# A minibinder against a HAD family hydrolase

The target was a HAD family hydrolase from Lactobacillales.

Target sequence: MNHFDMTEEFHHIFDPTIPNEPTAFDSKKTLDRAAFKIEEIVEFAYSVSDNNPTTFDQAIDSLHAAIDTAKAKILSKEHVVTDPLIDQVDALSDLLYFTYGSFSLLGVNPGPIMNIIHEANMGKLFPDGQPHYHPVTHKVLKPDNWEQDFAPEAKINQEIQRQRAEGKHSSSL

Starting binder sequence: HLTEKERVELFMRDLAASVVYRLRKAGFTADELVQKTYGILEYFGSLDPEVGLAFDYFSEEEIRAIFRERVEEEMPKL

Predicted structure:
């Protein structure tokens, strides 16, 4: 199963709002989905904080400056959005490319990692084969066995150790 | 249409304006905002050749003057 098929399998169960044809996000959905991605970027930056609040604040300052710079680049080009879907697809495609590029620069094969992540997400199905939601917050609930059977952290650690032992690249210098 | 130098100057002015807007409630002086904007330009200029063009077209003195002009234009609006 390719990585896109994994996300479609997940959405079919947990967010079945997939449109029948290519359709741009409206403003609210665009910014909501962007905020989710920013959370992951902040967690990525946290990895180099050395568990130090000052170092983490400095990393966050760097992200704010990156936003200022990106905004100025866009405005200076005077780009006109005529079809928001095209701009959204272009931006998402670049995010994917940079993300795979970061796995490459880490020396990590993301294929086995994505299998672990997909199993963790699909493990949120209860034994009855259905999602369950908190009655007030509407948060997707985790079944009782999720931490034991599906939580990805230990499995990711094990896969990274396996890749370290095998080496990702043969030397061809 | 804009020349490359004119587009780079527009970028610099937009960068200063974005920094002023983002930090509008923090109580920074104009001098502090100019210095912060310059530091951002240096850092991202080393990473992104499009940003680095600023140092090809403008001296440090010219860059700081451009930033100060835009900072002083924007602060009263906020």
């Amino acid at each position: 199963m390719n990585h896109f098929d994994m996300t479609e399998e997940f959405h079919h169960i947990f967010d079945p709002t997939i449109p029948n044809e290519p359709t741009a996000f409206d403003s609210k959905k665009t910014l909501d989905r962007a905020a989710f991605k920013i959370e992951e970027i902040v967690e990525f930056a946290y990895s180099v904080s050395d568990n130090n609040p000052t170092t983490f604040d400095q990393a966050i300052d760097s992200l704010h400056a990156a936003i200022d710079t990106a905004k100025a680049k866009i405005l200076s080009k005077e780009h006109v959005v005529t079809d928001p879907l095209i701009d959204q697809v272009d931006a998402l495609s670049d995010l994917l490319y940079f993300t795979y590029g970061s796995f490459s620069l880490l020396g990590v094969n993301p294929g086995p990692i994505m299998n672990i992540i997909h199993e963790a997400n699909m493990g949120k199905l209860f034994p009855d084969g259905q999602p369950h939601y908190h009655p007030v917050t509407h948060k997707v609930l985790k079944p009782d066995n999720w931490e034991q059977d599906f939580a990805p952290e230990a499995k990711i650690n094990q896969e990274i150790q396996r890749q370290r032992a095998e080496g990702k690249h043969s030397s061809s210098l | 249409h804009l020349t490359e130098k004119e587009r780079v100057e527009l970028f610099m002015r937009d960068l200063a304006a974005s920094v002023v807007y983002r930090l509008r409630k923090a109580g920074f002086t104009a001098d502090e905002l100019v210095q912060k904007t310059y530091g951002i330009l240096e850092y991202f200029g080393s990473l992104d050749p499009e940003v680095g063009l600023a140092f090809d077209y403008f001296s440090e003195e010219e860059i700081r003057a451009i930033f100060r002009e835009r900072v002083e234009e924007e602060m009263p609006k906020l």

All structures and binding effects described here were predicted by computation, and none was measured.

## The target's Ala65 to Lys77 and the binder's periphery

The first design carried Phe44Tyr in the binder's second helix, where the phenylalanine lay against the target's Ala65, Ala66 and Thr69. The mutation was predicted to weaken binding. Tyrosine reached the same residues, so the contacts did not explain the loss, though its hydroxyl may have been poorly suited to a patch rich in methyl groups.

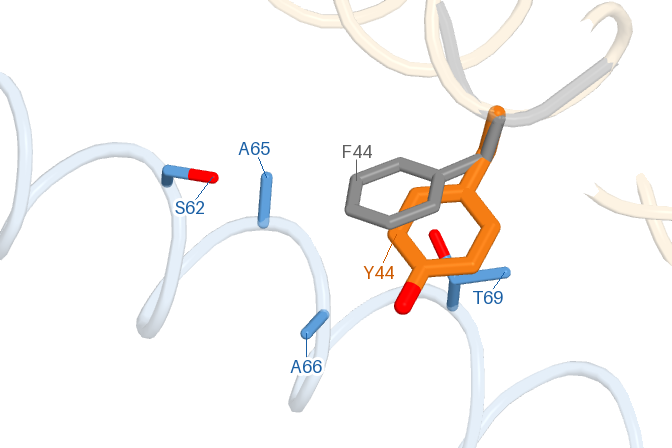
Phe44Tyr beside the target's Ser62, Ala65, Ala66 and Thr69, with the old side chain in gray, the new one in orange and target residues in blue. Only one of the repeated predictions is pictured each time, with dashes for its possible hydrogen bonds; the text goes by what most predictions agree on, which may be fewer bonds.

Leu10Ala/Glu50Lys changed a first-helix leucine that rested on the target's Ser76 and a third-helix glutamate that formed salt bridges with its Lys73 and Lys77. By the model, this design was less likely to bind than the parent sequence. Ala10 only grazed Ser76, and Lys50 made no lasting contact. Either thinner packing or a positive charge near the target's lysines could have been responsible.

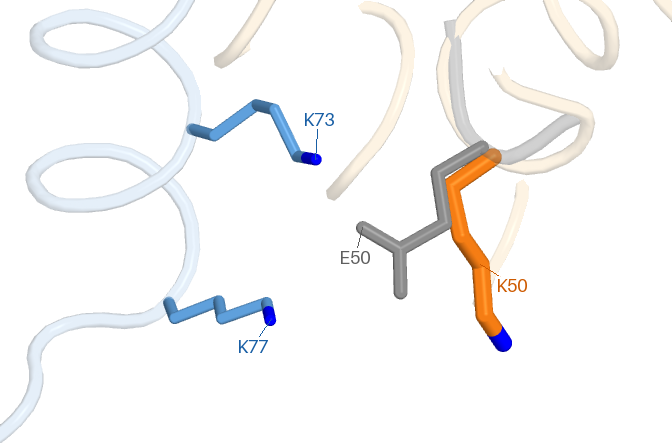
Glu50Lys with the target's Lys73 and Lys77.

Phe28Tyr altered a binder loop residue that had no stable contact with the target. The result was a predicted gain, and this design became the parent sequence. The tyrosine also stayed clear of the target, so any benefit was presumably indirect, perhaps through the binder's own fold.

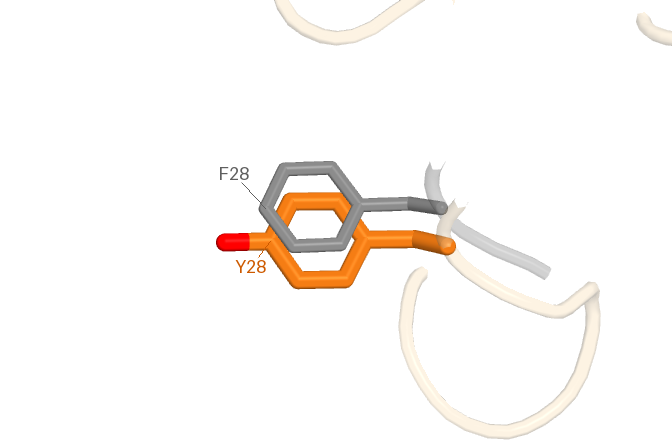
Phe28Tyr, with no target residue near enough to be drawn.

Glu50Trp replaced the glutamate, which in this parent sequence lay against the target's Lys73 and paired with its charge. Predicted binding was essentially unchanged, and the mutation was not kept. Tryptophan still leaned on Lys73, without a salt bridge, while the binder's Arg7 gained a hydrogen bond to the backbone of the target's Ser76. A negative charge at position 50 therefore seemed dispensable, possibly because an aromatic ring can also lie favorably along a lysine.

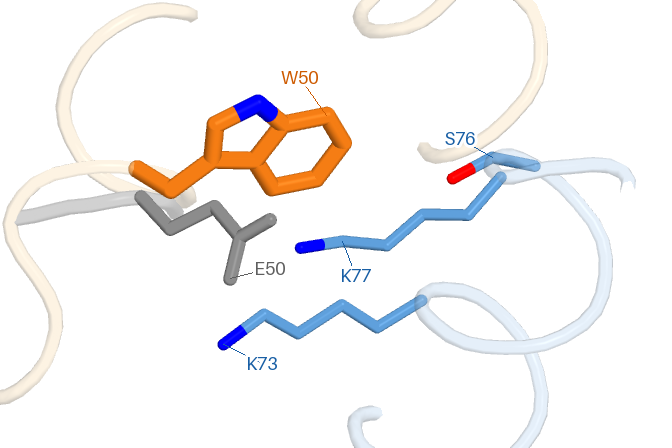
Glu50Trp with the target's Lys73, Ser76 and Lys77.

Phe67Leu fell in the binder's fourth helix, at a residue outside the interface. The model found no appreciable difference in binding, and the parent sequence stood. Leucine likewise made no regular contact with the target, and one hydrophobic side chain apparently served as well as the other.

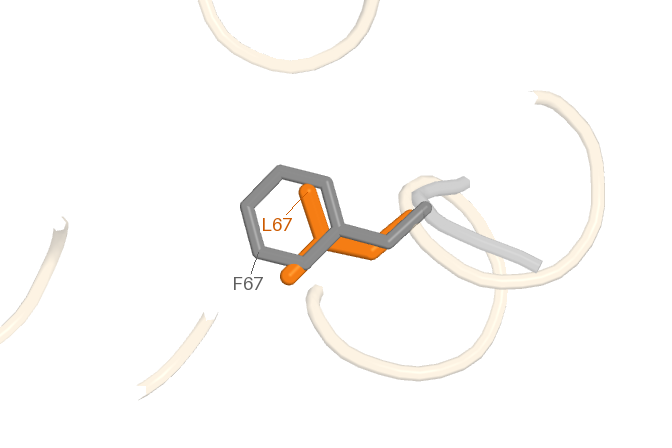
Phe67Leu, with no target residue within drawing range.

Phe11Tyr/Asp48Ser changed a first-helix ring that covered the target's Thr69, Ala72 and Lys73, together with a loop aspartate that formed a salt bridge with the same lysine. A large predicted loss followed. Tyr11 kept Ala72 and Lys73 but lost Thr69, and Ser48 offered Lys73 a hydrogen bond in place of the charge pair. Poorer seating of the ring and weaker electrostatic attraction were both plausible causes, and this design could not separate them.

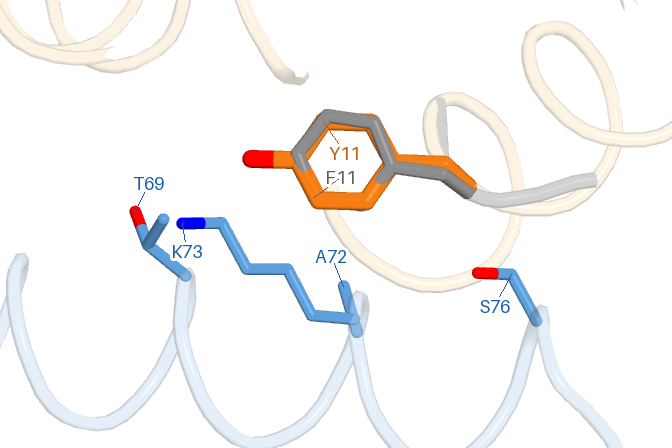
Phe11Tyr with the target's Thr69, Ala72, Lys73 and Ser76.

His1Arg changed the binder's N-terminal residue, which had no persistent contact with the target. The design was about as likely to bind as the parent sequence, by the model, and was set aside. Arginine found no stable partner either, as might be expected at a mobile chain end.

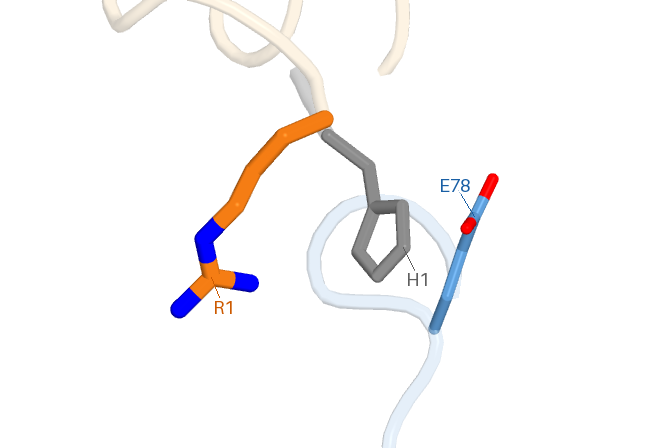
His1Arg with the target's Glu78.

## Around the target's Asp68

Arg22Thr shortened a first-helix side chain that lay against the target's His64 and Asp68 and formed a salt bridge with the aspartate. It was predicted to weaken binding severely. Threonine made a hydrogen bond to Asp68, but the charge pair and the packing against both residues were gone. The site probably depended on the reach and breadth of arginine as well as its charge.

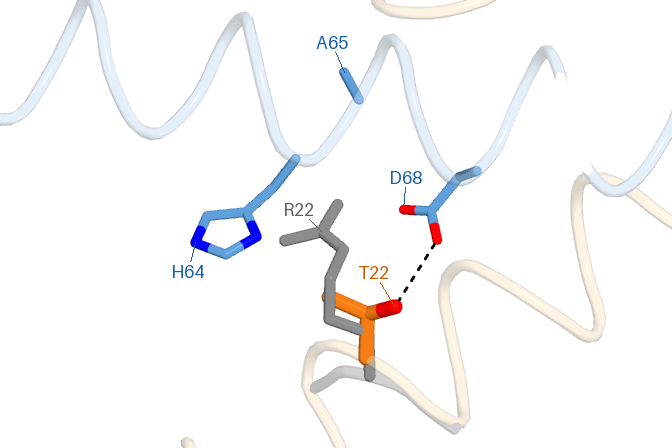
Arg22Thr with the target's His64, Ala65 and Asp68.

Lys25Asn/Ala26Lys altered neighboring residues in the loop after the binder's first helix, neither of which engaged the target. The model rated this design more likely to bind, and both mutations joined Tyr28 in the parent sequence. The new side chains also stayed off the target, leaving the gain unexplained by contacts and attributable only to the pair.

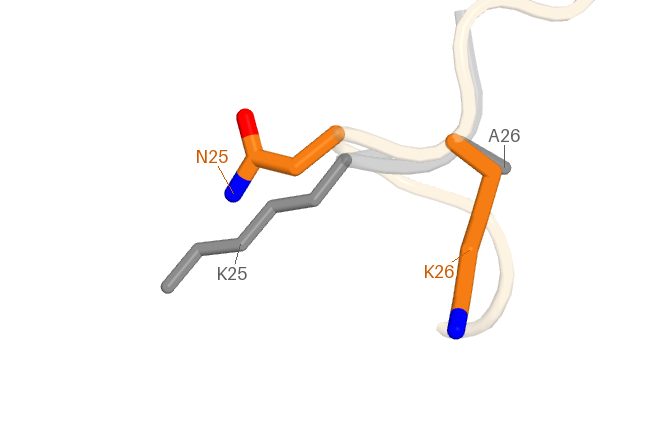
Lys25Asn/Ala26Lys, with no target residue close enough to be shown.

Asp14Leu/Ser18Pro changed two first-helix residues. The aspartate lay over the target's Ala72 and Leu75, and the serine sat against its Asp68 and made a hydrogen bond to it. Together the mutations gave a predicted loss. Leu14 extended its contacts to the target's Ser76, while Pro18 touched Asp68 without the hydrogen bond, and the binder's Val19 and Arg22 no longer nestled against that aspartate. Proline, which has no hydroxyl or backbone NH to donate and tends to bend helices, was the likelier cause.

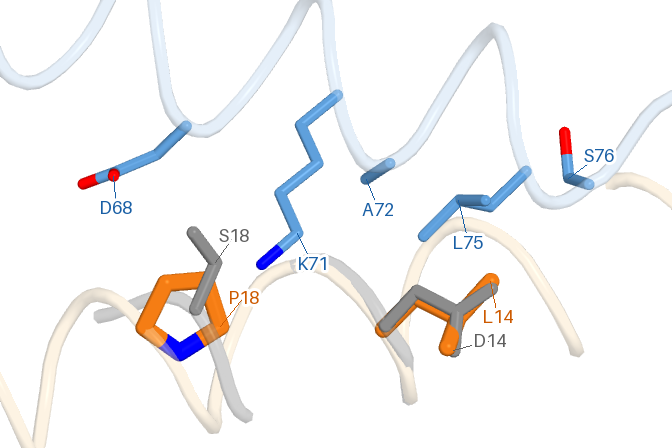
Asp14Leu/Ser18Pro with the target's Asp68, Lys71, Ala72, Leu75 and Ser76.

Ser18Glu put an acid in place of the serine that bonded to the target's Asp68. Binding was predicted to be much weaker. Glutamate reached the target's Lys71 and formed a salt bridge, but it lost the hydrogen bond and brought its negative charge close to Asp68. Repulsion and added bulk probably outweighed the new pairing.

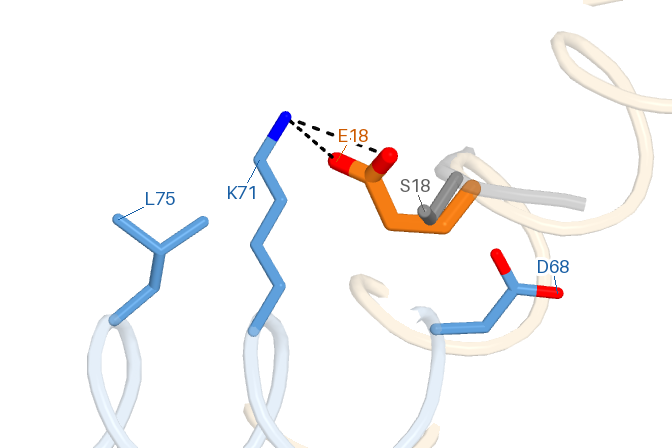
Ser18Glu with the target's Asp68, Lys71 and Leu75.

Ser18Arg placed the opposite charge at the same position beside the target's Asp68. The predicted loss was again large. Arginine lay against Asp68 without forming a salt bridge and came near the like charge of the target's Lys71. Elsewhere, the binder's Val19 lost Asp68 and its Val51 picked up the target's Thr69. With an acid and a base side by side on the target, a long residue of either charge seemed to meet repulsion, whereas the small, neutral serine could fit and donate a hydrogen bond.

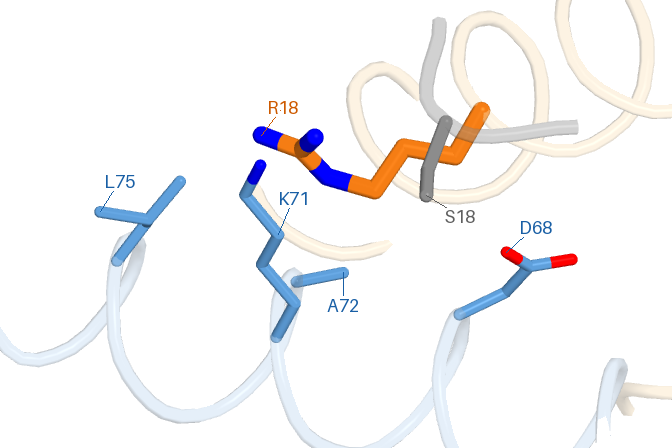
Ser18Arg with the target's Asp68, Lys71, Ala72 and Leu75.

## The target's helical face from His64 to Lys77

Asp14Leu, on its own, replaced the aspartate lying over the target's Ala72 and Leu75. It was predicted to strengthen binding and was carried into the parent sequence. Leucine kept both contacts and added the target's Ser76. A hydrophobic side chain probably suited this largely nonpolar patch better than a carboxylate, which is costly to strip of water. The result also pointed to proline as the source of the loss in Asp14Leu/Ser18Pro.

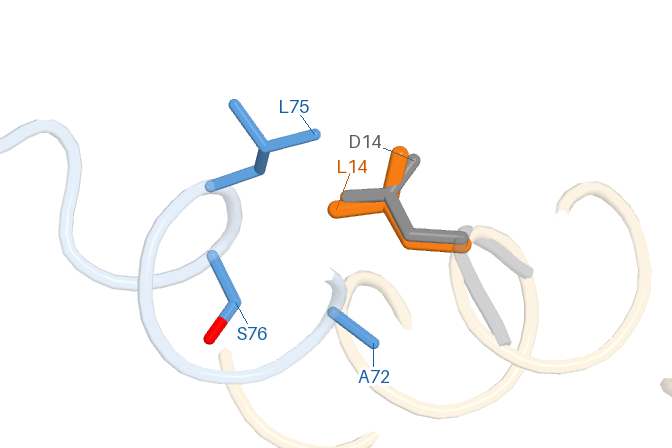
Asp14Leu with the target's Ala72, Leu75 and Ser76.

Phe11Ile exchanged the ring covering the target's Thr69, Ala72 and Lys73 for a branched aliphatic side chain. This made the design less likely to bind, by the model. Isoleucine merely brushed the target's Ala72 and Ser76. In addition, the binder's Arg7 lost its packing against Ser76, and its Glu50 lost a salt bridge to the target's Lys77. Hydrophobicity alone appeared insufficient here, and the unsubstituted phenyl ring covered the patch more fully than either isoleucine or tyrosine had.

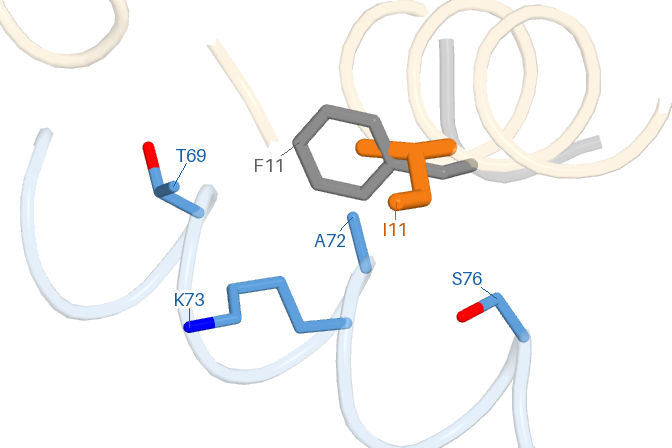
Phe11Ile with the target's Thr69, Ala72, Lys73 and Ser76.

Arg7Gln/Arg22Lys replaced arginines near opposite ends of the binder's first helix. Arg7 lay along the target's Ser76 and made a hydrogen bond to its backbone, while Arg22 engaged the target's His64 and Asp68. The model predicted a steep drop in binding. Gln7 only skimmed the target's Ser76 and Lys77, and Lys22 kept the salt bridge to Asp68 but lost His64. The binder's Val19 and Val51 also slipped from the target's Asp68 and Lys73, respectively. Both ends of the helix may have loosened, although the share of each mutation was unknown.

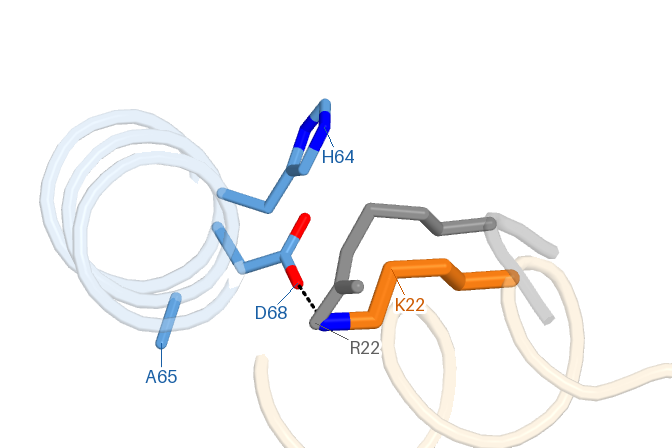
Arg22Lys with the target's His64, Ala65 and Asp68.

Phe44Leu put a smaller hydrophobic residue in place of the ring against the target's Ala65, Ala66 and Thr69. The outcome was a predicted loss. Leucine held Ala65 and Thr69 but no longer reached Ala66, and a new contact between the binder's Val51 and Thr69 evidently did not compensate. Taken with Phe44Tyr, this suggested that the site preferred a side chain both broad and wholly nonpolar.

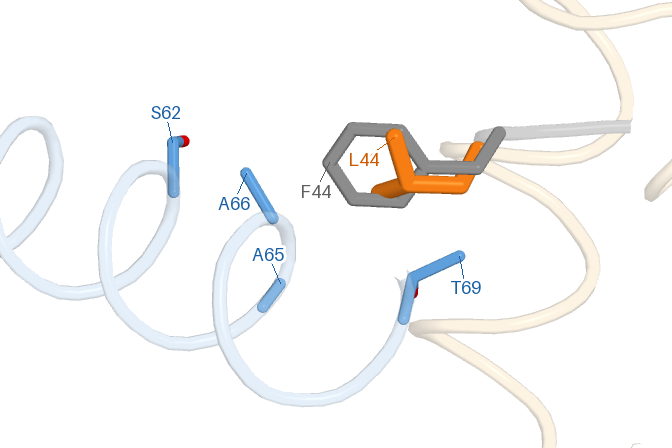
Phe44Leu with the target's Ser62, Ala65, Ala66 and Thr69.

Arg7Ala/Phe44Tyr changed the arginine bonded to the backbone of the target's Ser76 and the ring over its Ala65, Ala66 and Thr69. By the model, the design was far less likely to bind. Ala7 retained only a faint contact with Ser76, while Tyr44 kept the contacts of phenylalanine. Phe44Tyr alone had brought a smaller predicted loss, which hinted that removing Arg7 added to the cost, though the two designs came from different parent sequences.

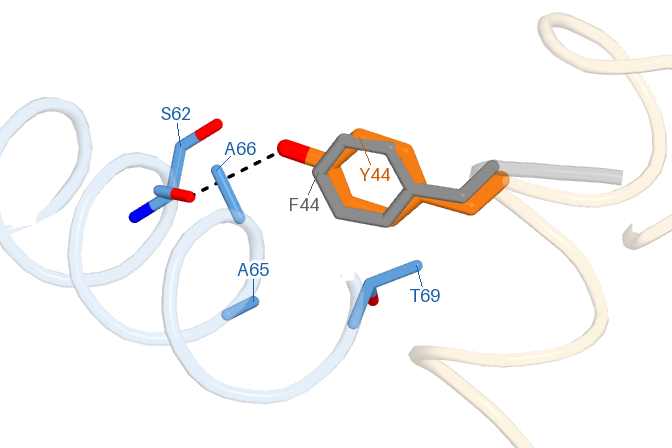
Phe44Tyr with the target's Ser62, Ala65, Ala66 and Thr69.

Leu10Val trimmed the leucine resting on the target's Ser76. Predicted binding stayed about level, and the parent sequence was retained. Valine still met Ser76, which alanine had scarcely done, so a medium-sized aliphatic residue seemed sufficient. The binder's Arg7 lost its hydrogen bond to the Ser76 backbone, suggesting that this bond was not decisive in itself.

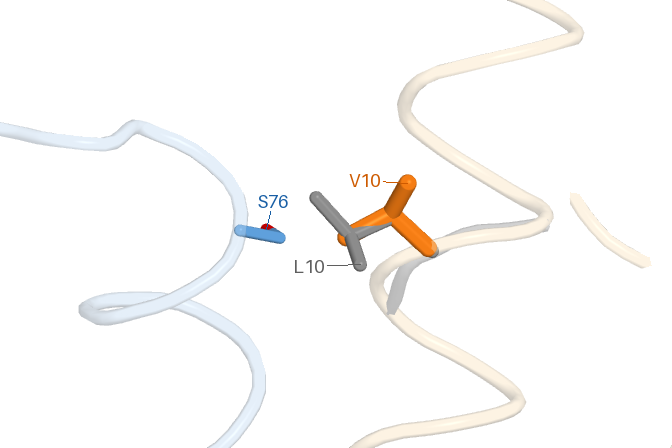
Leu10Val with the target's Ser76.

## The complex and the target's preferences

The best design overall carried Asp14Leu/Lys25Asn/Ala26Lys/Phe28Tyr. It was far more likely to bind than the starting sequence, by the model, and its interface was predicted with confidence.

Final binder sequence: HLTEKERVELFMRLLAASVVYRLRNKGYTADELVQKTYGILEYFGSLDPEVGLAFDYFSEEEIRAIFRERVEEEMPKL

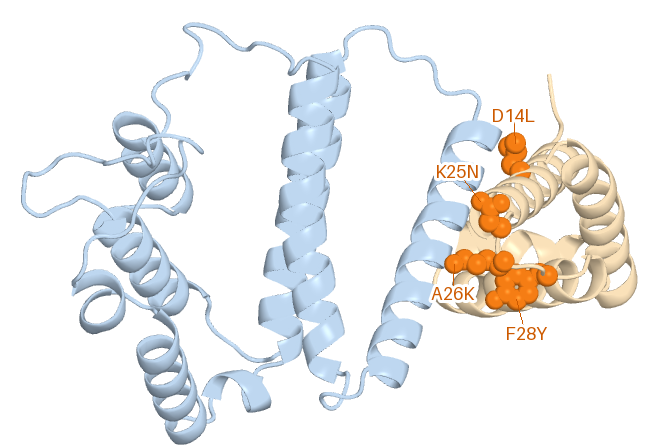
The whole final complex, with the target in pale blue, the binder in pale orange and the side chains that differ from the start as orange spheres.

The modelled interface ran along the target's helical surface from His64 to Lys77. On its nonpolar parts, the predictions favored phenylalanine at binder position 44, over Ala65, Ala66 and Thr69, and at position 11, over Thr69, Ala72 and Lys73. They preferred leucine to aspartate at position 14, against Ala72, Leu75 and Ser76, and accepted leucine or valine at position 10. The binder's Leu15, Val19, Ile40 and Val51 added packing but were never varied.

At the target's Asp68, the predictions favored a small hydrogen-bond donor, serine, at binder position 18, and arginine at position 22, where it supplied a salt bridge and also reached His64. The binder's Arg7 near the target's Ser76 and its Asp48 near Lys73 appeared worth keeping, although each was changed only alongside another mutation. Position 50 tolerated either glutamate or tryptophan. Away from the target, the model favored Tyr28 and the Asn25/Lys26 pair in the binder's loop, for reasons the contacts did not reveal.

The predictions argued against proline or a long charged residue at binder position 18, a short side chain at 22, a smaller aliphatic replacement for either interface phenylalanine, and tyrosine at 44. Tyrosine at 11 and lysine at 50 were also suspect, though only on the evidence of paired mutations.